Side-chain edits in a minibinder against a bacteriophage protein

The target is a bacteriophage protein from Enterobacterales: MEFTIKDIEYRAQKLDVFAQLKVSRKLLPLLAGILKDLRSGTVTIETALPGIAQSLSDISEEDLNAIIHPCLAMVSRKHGKTYNPIFTGGALMFDDIDLMAMLQIVGRVVGDSMGNFLRELQGSEPVALPAD

The starting design is a 78-residue minibinder: SEAAKRARIAKLLRMPLKMQLRVYQAARERGYTPEQIIDALDEAEDRFKAEASSLEDFVRRYITELGEEVFRRLRANQ

In silico complex, binder last:
Amino acid sequence: MEFTIKDIEYRAQKLDVFAQLKVSRKLLPLLAGILKDLRSGTVTIETALPGIAQSLSDISEEDLNAIIHPCLAMVSRKHGKTYNPIFTGGALMFDDIDLMAMLQIVGRVVGDSMGNFLRELQGSEPVALPAD
Amino acid sequence: SEAAKRARIAKLLRMPLKMQLRVYQAARERGYTPEQIIDALDEAEDRFKAEASSLEDFVRRYITELGEEVFRRLRANQ
Repeated sequence: MEFTIKDIEYRAQKLDVFAQLKVSRKLLPLLAGILKDLRSGTVTIETALPGIAQSLSDISEEDLNAIIHPCLAMVSRKHGKTYNPIFTGGALMFDDIDLMAMLQIVGRVVGDSMGNFLRELQGSEPVALPAD
Repeated sequence: SEAAKRARIAKLLRMPLKMQLRVYQAARERGYTPEQIIDALDEAEDRFKAEASSLEDFVRRYITELGEEVFRRLRANQ
């Protein structure tokens, strides 16, 4: 997956199975809320996924780090003809990645990993649960 | 092909992710807090990682054993 932020090209791989399970687990309260809004018709998948980046700013610092570090580890950015990892040894490797840019990067990784999952859940509603 | 390989990986992740959310929602309905449930999910996953012989075995355990394991841990902490 490739994307551009402030005219810089980034490339992200999908999280592995264990990382996806752990990241999604930290996001379960958020995902449960999004699913409720999808089923009620308040939002669409396309409008909910970009908002994940903004919702990350509301998470505790401890939970945020558990989400951010695995996601950043999957990301490289273009420098000339090569792609360089942006996150190594528990630290960002580039000073120009501010907090908003970092959250946008994480939101793109999460959105890429979770998009089809959220779409499947929107169509799968338990019969006994009330519509919200 | 890369498309077929990517589709297979995505399929392997679908059920574990779905089970995790279903177990989370069921536990919330019983009054457990998000922190309690997330901790129990973490511990169940650690057990499955330690016992599984392959990625496929881990996925199967996650699908078939997660609910019982999580609720066993939640009840033990009451």

All structures here are computed rather than measured, so every effect on binding is a prediction.

The first candidate changes binder leucine 21 to valine in helix 1, where the leucine rests against target Leu28, Ala32 and Phe117. After this edit, the binder is predicted to hold the target about as tightly as the starting design does, and leucine stays. Valine reaches only Phe117, and binder Lys18 loses its salt bridge to target Glu120. The lost contacts do not explain the level result.

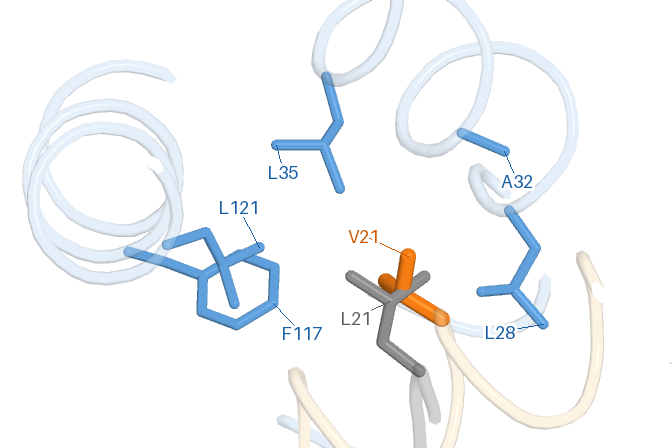
Binder leucine 21 to valine, with the old side chain in gray, the new one in orange, and target Leu28, Ala32, Leu35, Phe117 and Leu121 in blue. These views use one predicted model apiece and draw its polar contacts as dashes; the text goes by what most predictions agree on, which may be fewer bonds.

The second candidate changes binder tyrosine 24 to arginine, replacing a helix 1 ring that lies against target Leu28, Pro29 and Ala32. Predicted binding drops sharply, and the edit is discarded. The complex cannot be modelled reliably, so the contacts of arginine are unknown. A flexible, charged side chain is probably a poor match for this nonpolar patch.

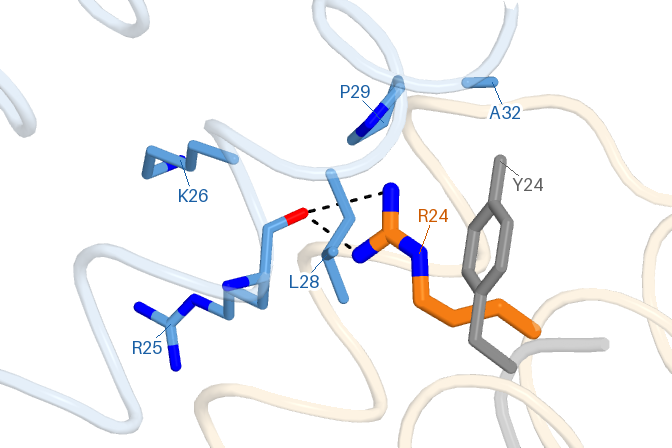
Binder tyrosine 24 to arginine, with target Arg25, Lys26, Leu28, Pro29 and Ala32.

The third candidate combines two edits in binder helix 1, arginine 6 to tyrosine and leucine 21 to phenylalanine. Arg6 has no stable contact with the target, while Leu21 touches target Leu28, Ala32 and Phe117. This variant is predicted to bind better and becomes the best design so far, carrying both edits forward. Tyr6 meets target Lys14, and Phe21 keeps the leucine's partners while adding target Leu31, Leu35 and Leu121. The larger ring plausibly fills the hydrophobic space between target helices more completely, although neither edit is tested alone.

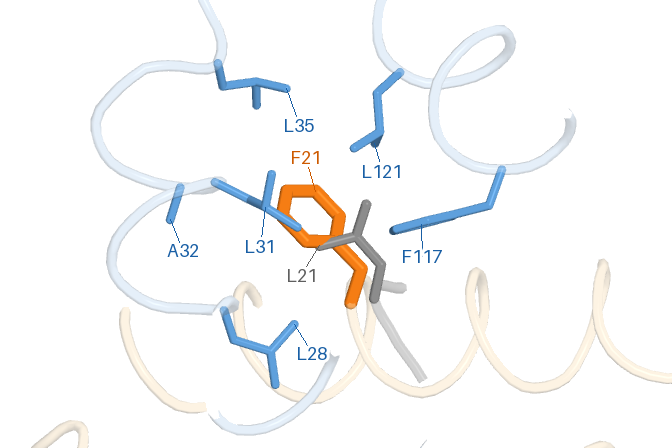
Binder leucine 21 to phenylalanine, with target Leu28, Leu31, Ala32, Leu35, Phe117 and Leu121.

The fourth candidate changes binder lysine 18 to methionine. In the best design so far, this helix 1 lysine forms a salt bridge with target Glu120. By the prediction, the edit likely enhances binding, and it is kept. Methionine gives up the charge pair but lies along target Phe117, Glu120 and Leu121, and binder Glu45 gains contact with target Leu21. Covering these hydrophobic residues appears to be worth more than the salt bridge.

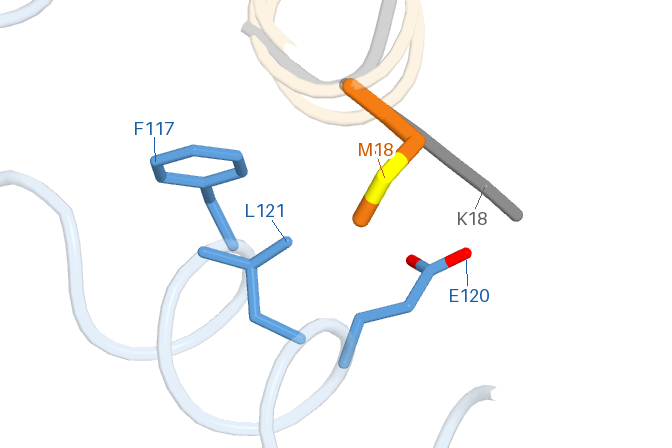
Binder lysine 18 to methionine, with target Phe117, Glu120 and Leu121.

The fifth candidate changes binder valine 59 to leucine in helix 3, where the valine makes no lasting contact with the target. With this edit, the binder is expected to hold on more tightly than the best design so far, and Leu59 is carried forward. Leucine reaches target Val17, while binder Glu45 loses its contact with target Leu21. The longer side chain may close a small gap between nonpolar surfaces.

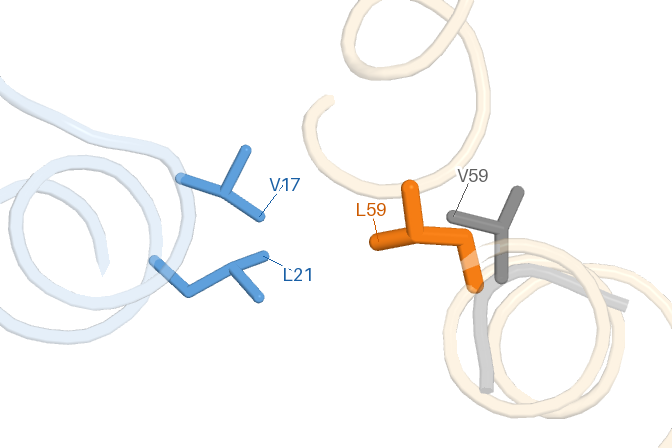
Binder valine 59 to leucine, with target Val17 and Leu21.

The sixth candidate changes binder methionine 15 to glutamate, at a helix 1 position that only grazes target Glu120. Computed binding stays level, and methionine is retained. Glutamate makes no consistent contact with the target. The position seems peripheral enough to accept a negative charge, even with an acidic target residue nearby.

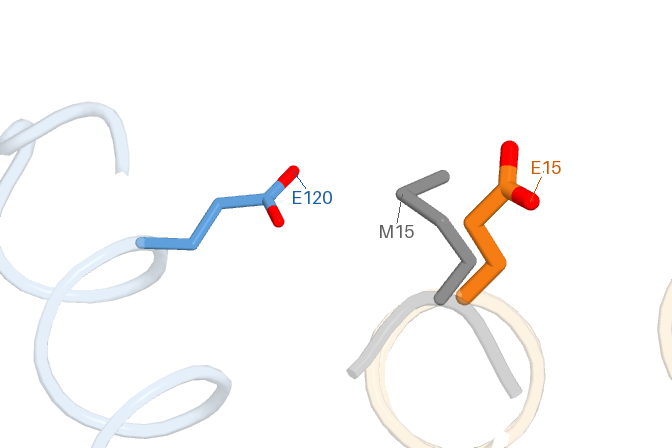
Binder methionine 15 to glutamate, with target Glu120.

The seventh candidate pairs arginine 30 to histidine in binder helix 1 with proline 34 to phenylalanine in helix 2. Arg30 forms a salt bridge with target Asp132, and Pro34 lightly brushes target Pro29. The variant is predicted to bind far worse, and neither edit is kept. His30 has no steady partner, and although Phe34 sits against target Pro29, binder Ile38 loses that same residue and binder Tyr24 loses target Ala32. The bulky ring may displace its neighbors, the missing salt bridge may matter, or both.

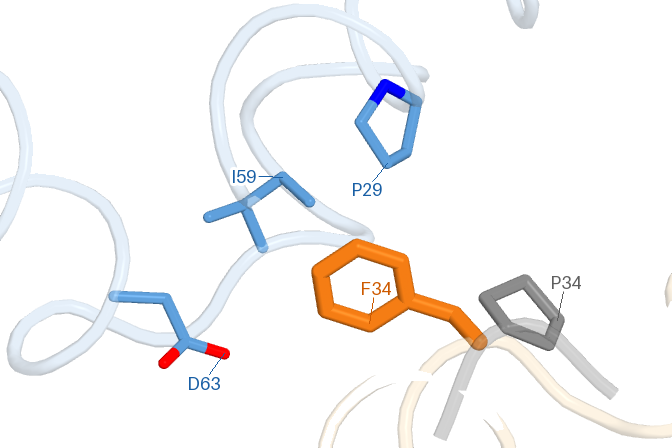
Binder proline 34 to phenylalanine, with target Pro29, Ile59 and Asp63.

The eighth candidate changes binder arginine 14 to asparagine in helix 1, where the arginine pairs with the charge of target Glu120. According to the modelling, this likely has no effect on binding, and arginine stays. Asparagine touches target Asn116 and forms hydrogen bonds with Glu120 and the backbone of Phe117. These short polar contacts apparently compensate for the salt bridge.

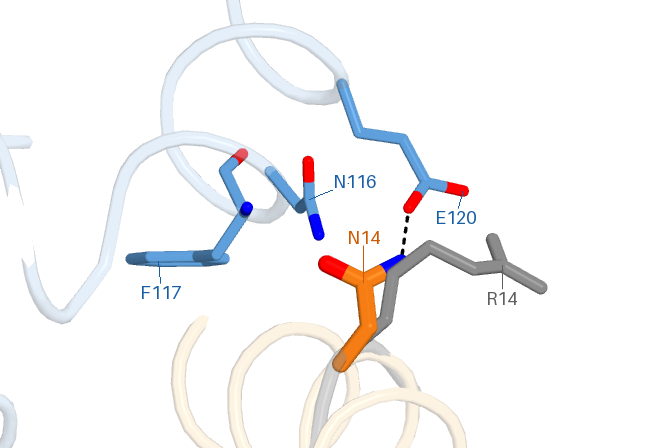
Binder arginine 14 to asparagine, with target Asn116, Phe117 and Glu120.

The ninth candidate changes leucine 13 to valine and leucine 17 to phenylalanine, both in binder helix 1. Leu13 contacts target Val17, Gln20 and Leu21, and Leu17 contacts target Leu21 and Phe117. After these edits, the binder is predicted to hold on much more loosely than the best design so far, so both leucines remain. Val13 retains only target Val17, whereas Phe17 keeps the leucine's partners and adds target Gln20. Elsewhere, binder Leu55 loses target Val17 and binder Asp42 settles against target Arg25. Shrinking one side chain while enlarging another a helical turn away may disturb a close fit, but their separate effects are unknown.

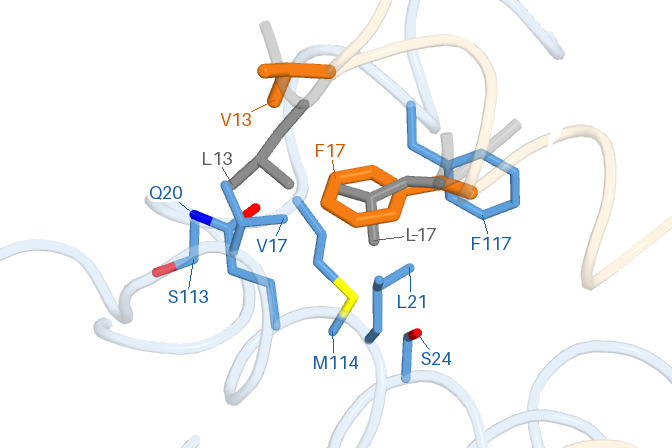
Binder leucine 13 to valine and leucine 17 to phenylalanine, with target residues including Val17, Gln20, Leu21 and Phe117.

The tenth candidate combines binder arginine 14 to glutamate with methionine 18 to alanine. Arg14 has its salt bridge to target Glu120, and Met18 covers target Phe117, Glu120 and Leu121. Predicted binding falls steeply, and both edits are discarded. Glu14 touches and hydrogen bonds to target Asn116, while Ala18 scarcely reaches target Phe117 and Glu120. Lost hydrophobic cover and a like charge near Glu120 are both plausible causes, and this candidate cannot separate them.

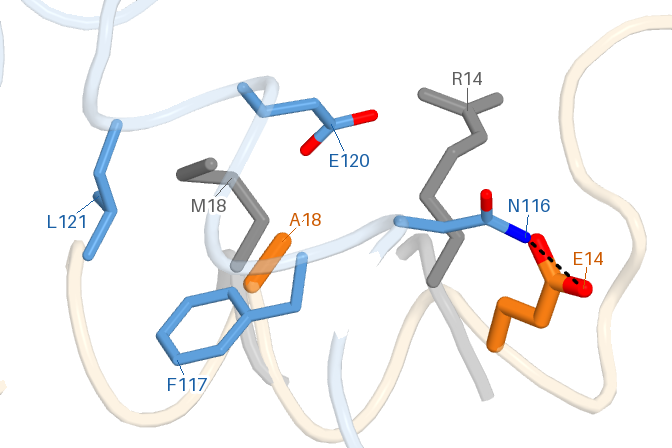
Binder arginine 14 to glutamate and methionine 18 to alanine, with target Asn116, Phe117, Glu120 and Leu121.

The eleventh candidate changes only binder methionine 18 to valine, again replacing the side chain that spans target Phe117, Glu120 and Leu121. The valine variant is computed to bind worse, and methionine stays. Valine touches Glu120 but neither hydrophobic residue. Taken with the lysine and alanine variants, this suggests that position 18 needs both nonpolar character and enough length to reach target Phe117 and Leu121.

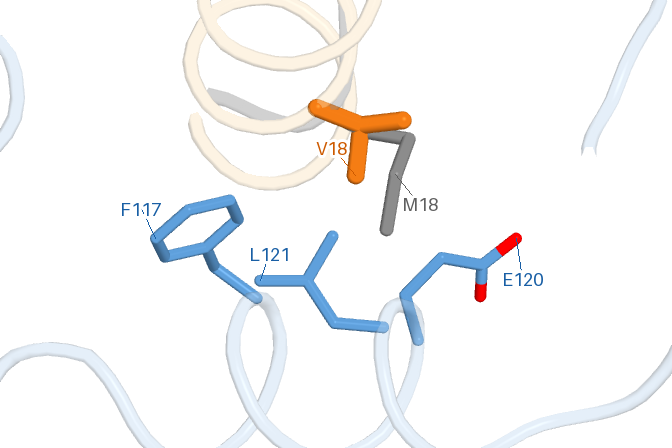
Binder methionine 18 to valine, with target Phe117, Glu120 and Leu121.

The twelfth candidate changes binder proline 16 to alanine within helix 1, where the proline makes only glancing contact with target Leu21. The prediction is that this likely strengthens binding, and the candidate becomes the best design so far. Alanine touches Leu21 just as lightly, so contacts do not explain the gain. Proline lacks the backbone amide hydrogen used in helical hydrogen bonding, and alanine may steady the helix that carries much of the interface.

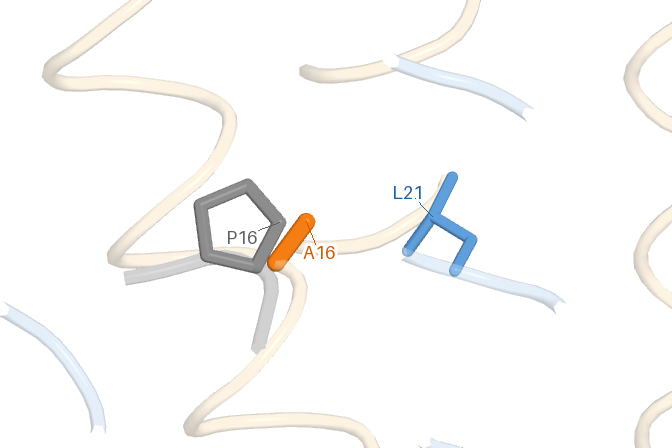
Binder proline 16 to alanine, with target Leu21.

The thirteenth candidate changes binder glutamate 45 to aspartate, at a helix 2 position that forms a salt bridge with target Arg25. The edited binder is expected to hold on about as tightly as the best design so far, and glutamate is retained. Aspartate preserves the salt bridge and also rests against Arg25. Either length of acidic side chain seems able to serve this arginine.

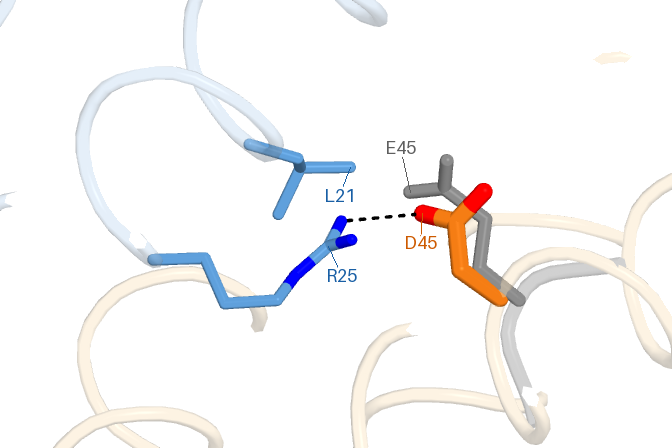
Binder glutamate 45 to aspartate, with target Leu21 and Arg25.

The fourteenth candidate changes alanine 4 to glutamate and glutamine 25 to leucine in binder helix 1. Ala4 has no regular partner on the target, and Gln25 skims target Ala32 and Leu35. Modelled binding stays level, and neither edit is carried forward. Glu4 likewise finds no partner, while Leu25 makes fuller contact with target Ala32. A small nonpolar contact there probably adds little, though offsetting effects of the two edits cannot be excluded.

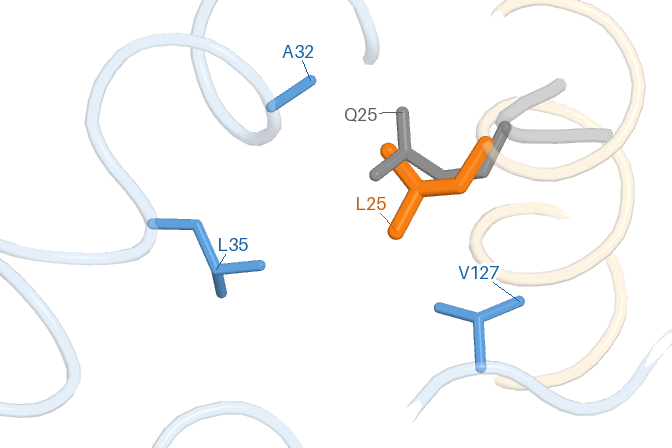
Binder glutamine 25 to leucine, with target Ala32, Leu35 and Val127.

The fifteenth candidate repeats binder arginine 14 to asparagine, now with Ala16 in the binder. Here the arginine lies against target Asn116 and Phe117 as well as forming its salt bridge with Glu120. The variant is predicted to bind about as well as the best design so far, which keeps its arginine. Asparagine maintains contact with Asn116 and Phe117 and again hydrogen bonds to Glu120 and the Phe117 backbone. The repeated result supports the idea that either polar arrangement suits this part of the target.

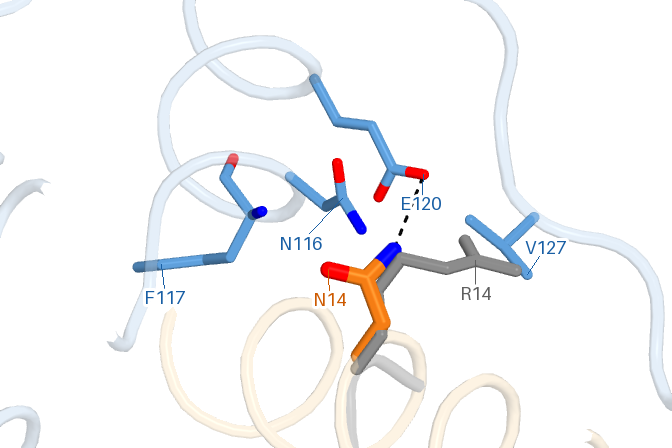
Binder arginine 14 to asparagine, with target Asn116, Phe117, Glu120 and Val127.

The sixteenth candidate changes binder leucine 41 to lysine in helix 2, where the leucine lies alongside target Arg25. By the computation, this likely weakens binding greatly, and the edit is discarded. Lysine still touches Arg25, but binder Glu45 loses its salt bridge to that residue, and binder Gln20 loses its hydrogen bonds to target Arg25 and the backbone of target Leu21. New contacts form from binder Arg22 to target Val127 and from binder Asp42 to target Arg25. A positive charge beside the target arginine probably disrupts the polar network around it.

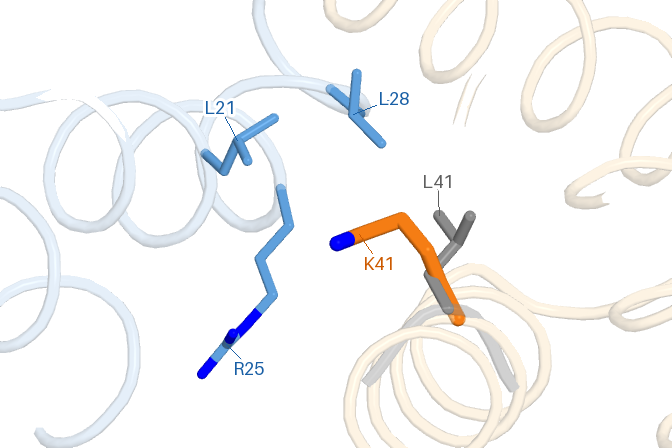
Binder leucine 41 to lysine, with target Leu21, Arg25 and Leu28.

The seventeenth candidate changes binder isoleucine 9 to phenylalanine, at a helix 1 position in marginal contact with target Val17. With this edit, the predicted hold on the target is about as tight as that of the best design so far, and isoleucine stays. The ring makes no persistent contact with the target, which suggests that added hydrophobic bulk offers little without a surface to meet.

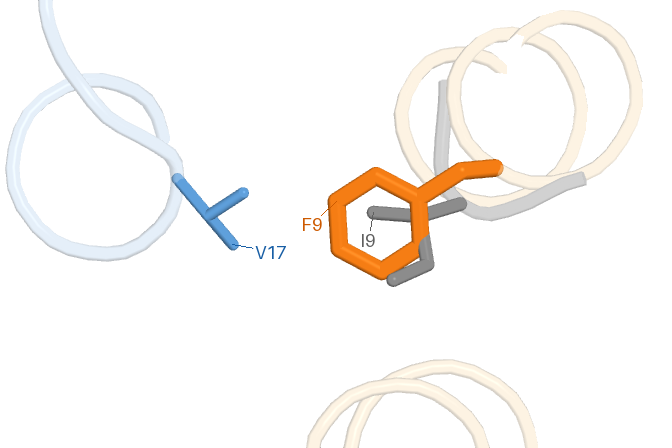
Binder isoleucine 9 to phenylalanine, with target Val17.

The eighteenth candidate changes binder tyrosine 24 to isoleucine, replacing the ring that covers target Leu28, Pro29 and Ala32. Predicted binding drops by a large margin, and tyrosine is retained. Isoleucine keeps Leu28 and Pro29 but misses Ala32. Binder Phe21 also loses target Leu31 and Ala32, and binder Gln20 loses target Leu28. Binder Leu17, Ile38 and Glu45 gain contacts with target Met114, Lys26 and Arg25, respectively, hinting that the binder sits differently. Since both arginine and isoleucine fare poorly here, the broad, flat ring probably matters beyond hydrophobicity alone.

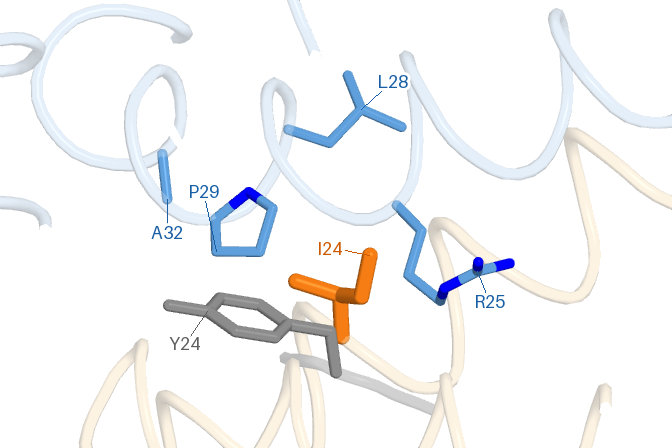
Binder tyrosine 24 to isoleucine, with target Arg25, Leu28, Pro29 and Ala32.

The best design overall is the twelfth candidate, which carries arginine 6 to tyrosine, proline 16 to alanine, lysine 18 to methionine, leucine 21 to phenylalanine and valine 59 to leucine. It is predicted to bind far better than the starting design, and its interface is modelled with confidence.

Its sequence is: SEAAKYARIAKLLRMALMMQFRVYQAARERGYTPEQIIDALDEAEDRFKAEASSLEDFLRRYITELGEEVFRRLRANQ

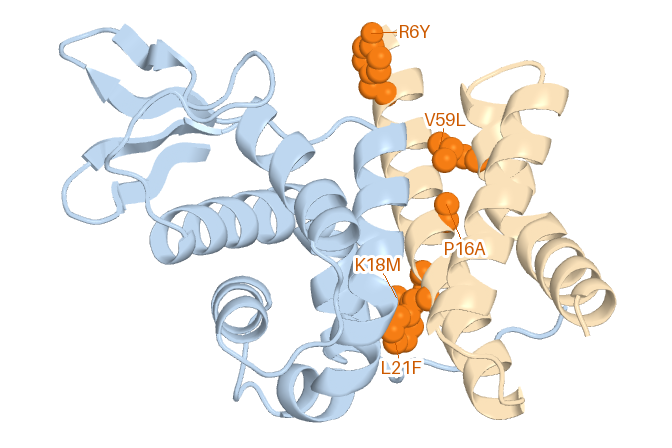
The whole final complex, with the target in pale blue, the binder in pale orange and the side chains that differ from the starting design as orange spheres.

Against this target, the predictions favor a binder whose helix 1 presents a closely fitted hydrophobic face. Binder Leu13 and Leu17 together cover target Val17, Leu21 and Phe117, and a long nonpolar side chain at position 18 reaches target Phe117 and Leu121. Tyrosine is preferred at binder position 24, over target Leu28, Pro29 and Ala32. Binder Phe21, favored in combination with Tyr6, extends to target Leu31, Leu35 and Leu121, and alanine is preferred to proline at binder position 16. In binder helix 3, Leu55, Phe58 and Tyr62 cover target Val17, Phe18 and Leu21. Leucine is also favored at position 59, although its contact with target Val17 is not a firm feature of the final complex.

The main polar anchor is target Arg25, which takes hydrogen bonds from binder Gln20 and Tyr62 and salt bridges from binder Asp42 and either acidic residue at position 45, with binder Ile38 and Leu41 alongside. Near target Glu120, binder position 14 accepts arginine or asparagine, and positions 4, 9, 15 and 25 tolerate the edits tried. The predictions disfavor lysine at binder position 41, a short side chain at 18 and loss of the ring at 24. They also disfavor three binder combinations tested only as pairs: Val13 with Phe17, Glu14 with Ala18, and His30 with Phe34.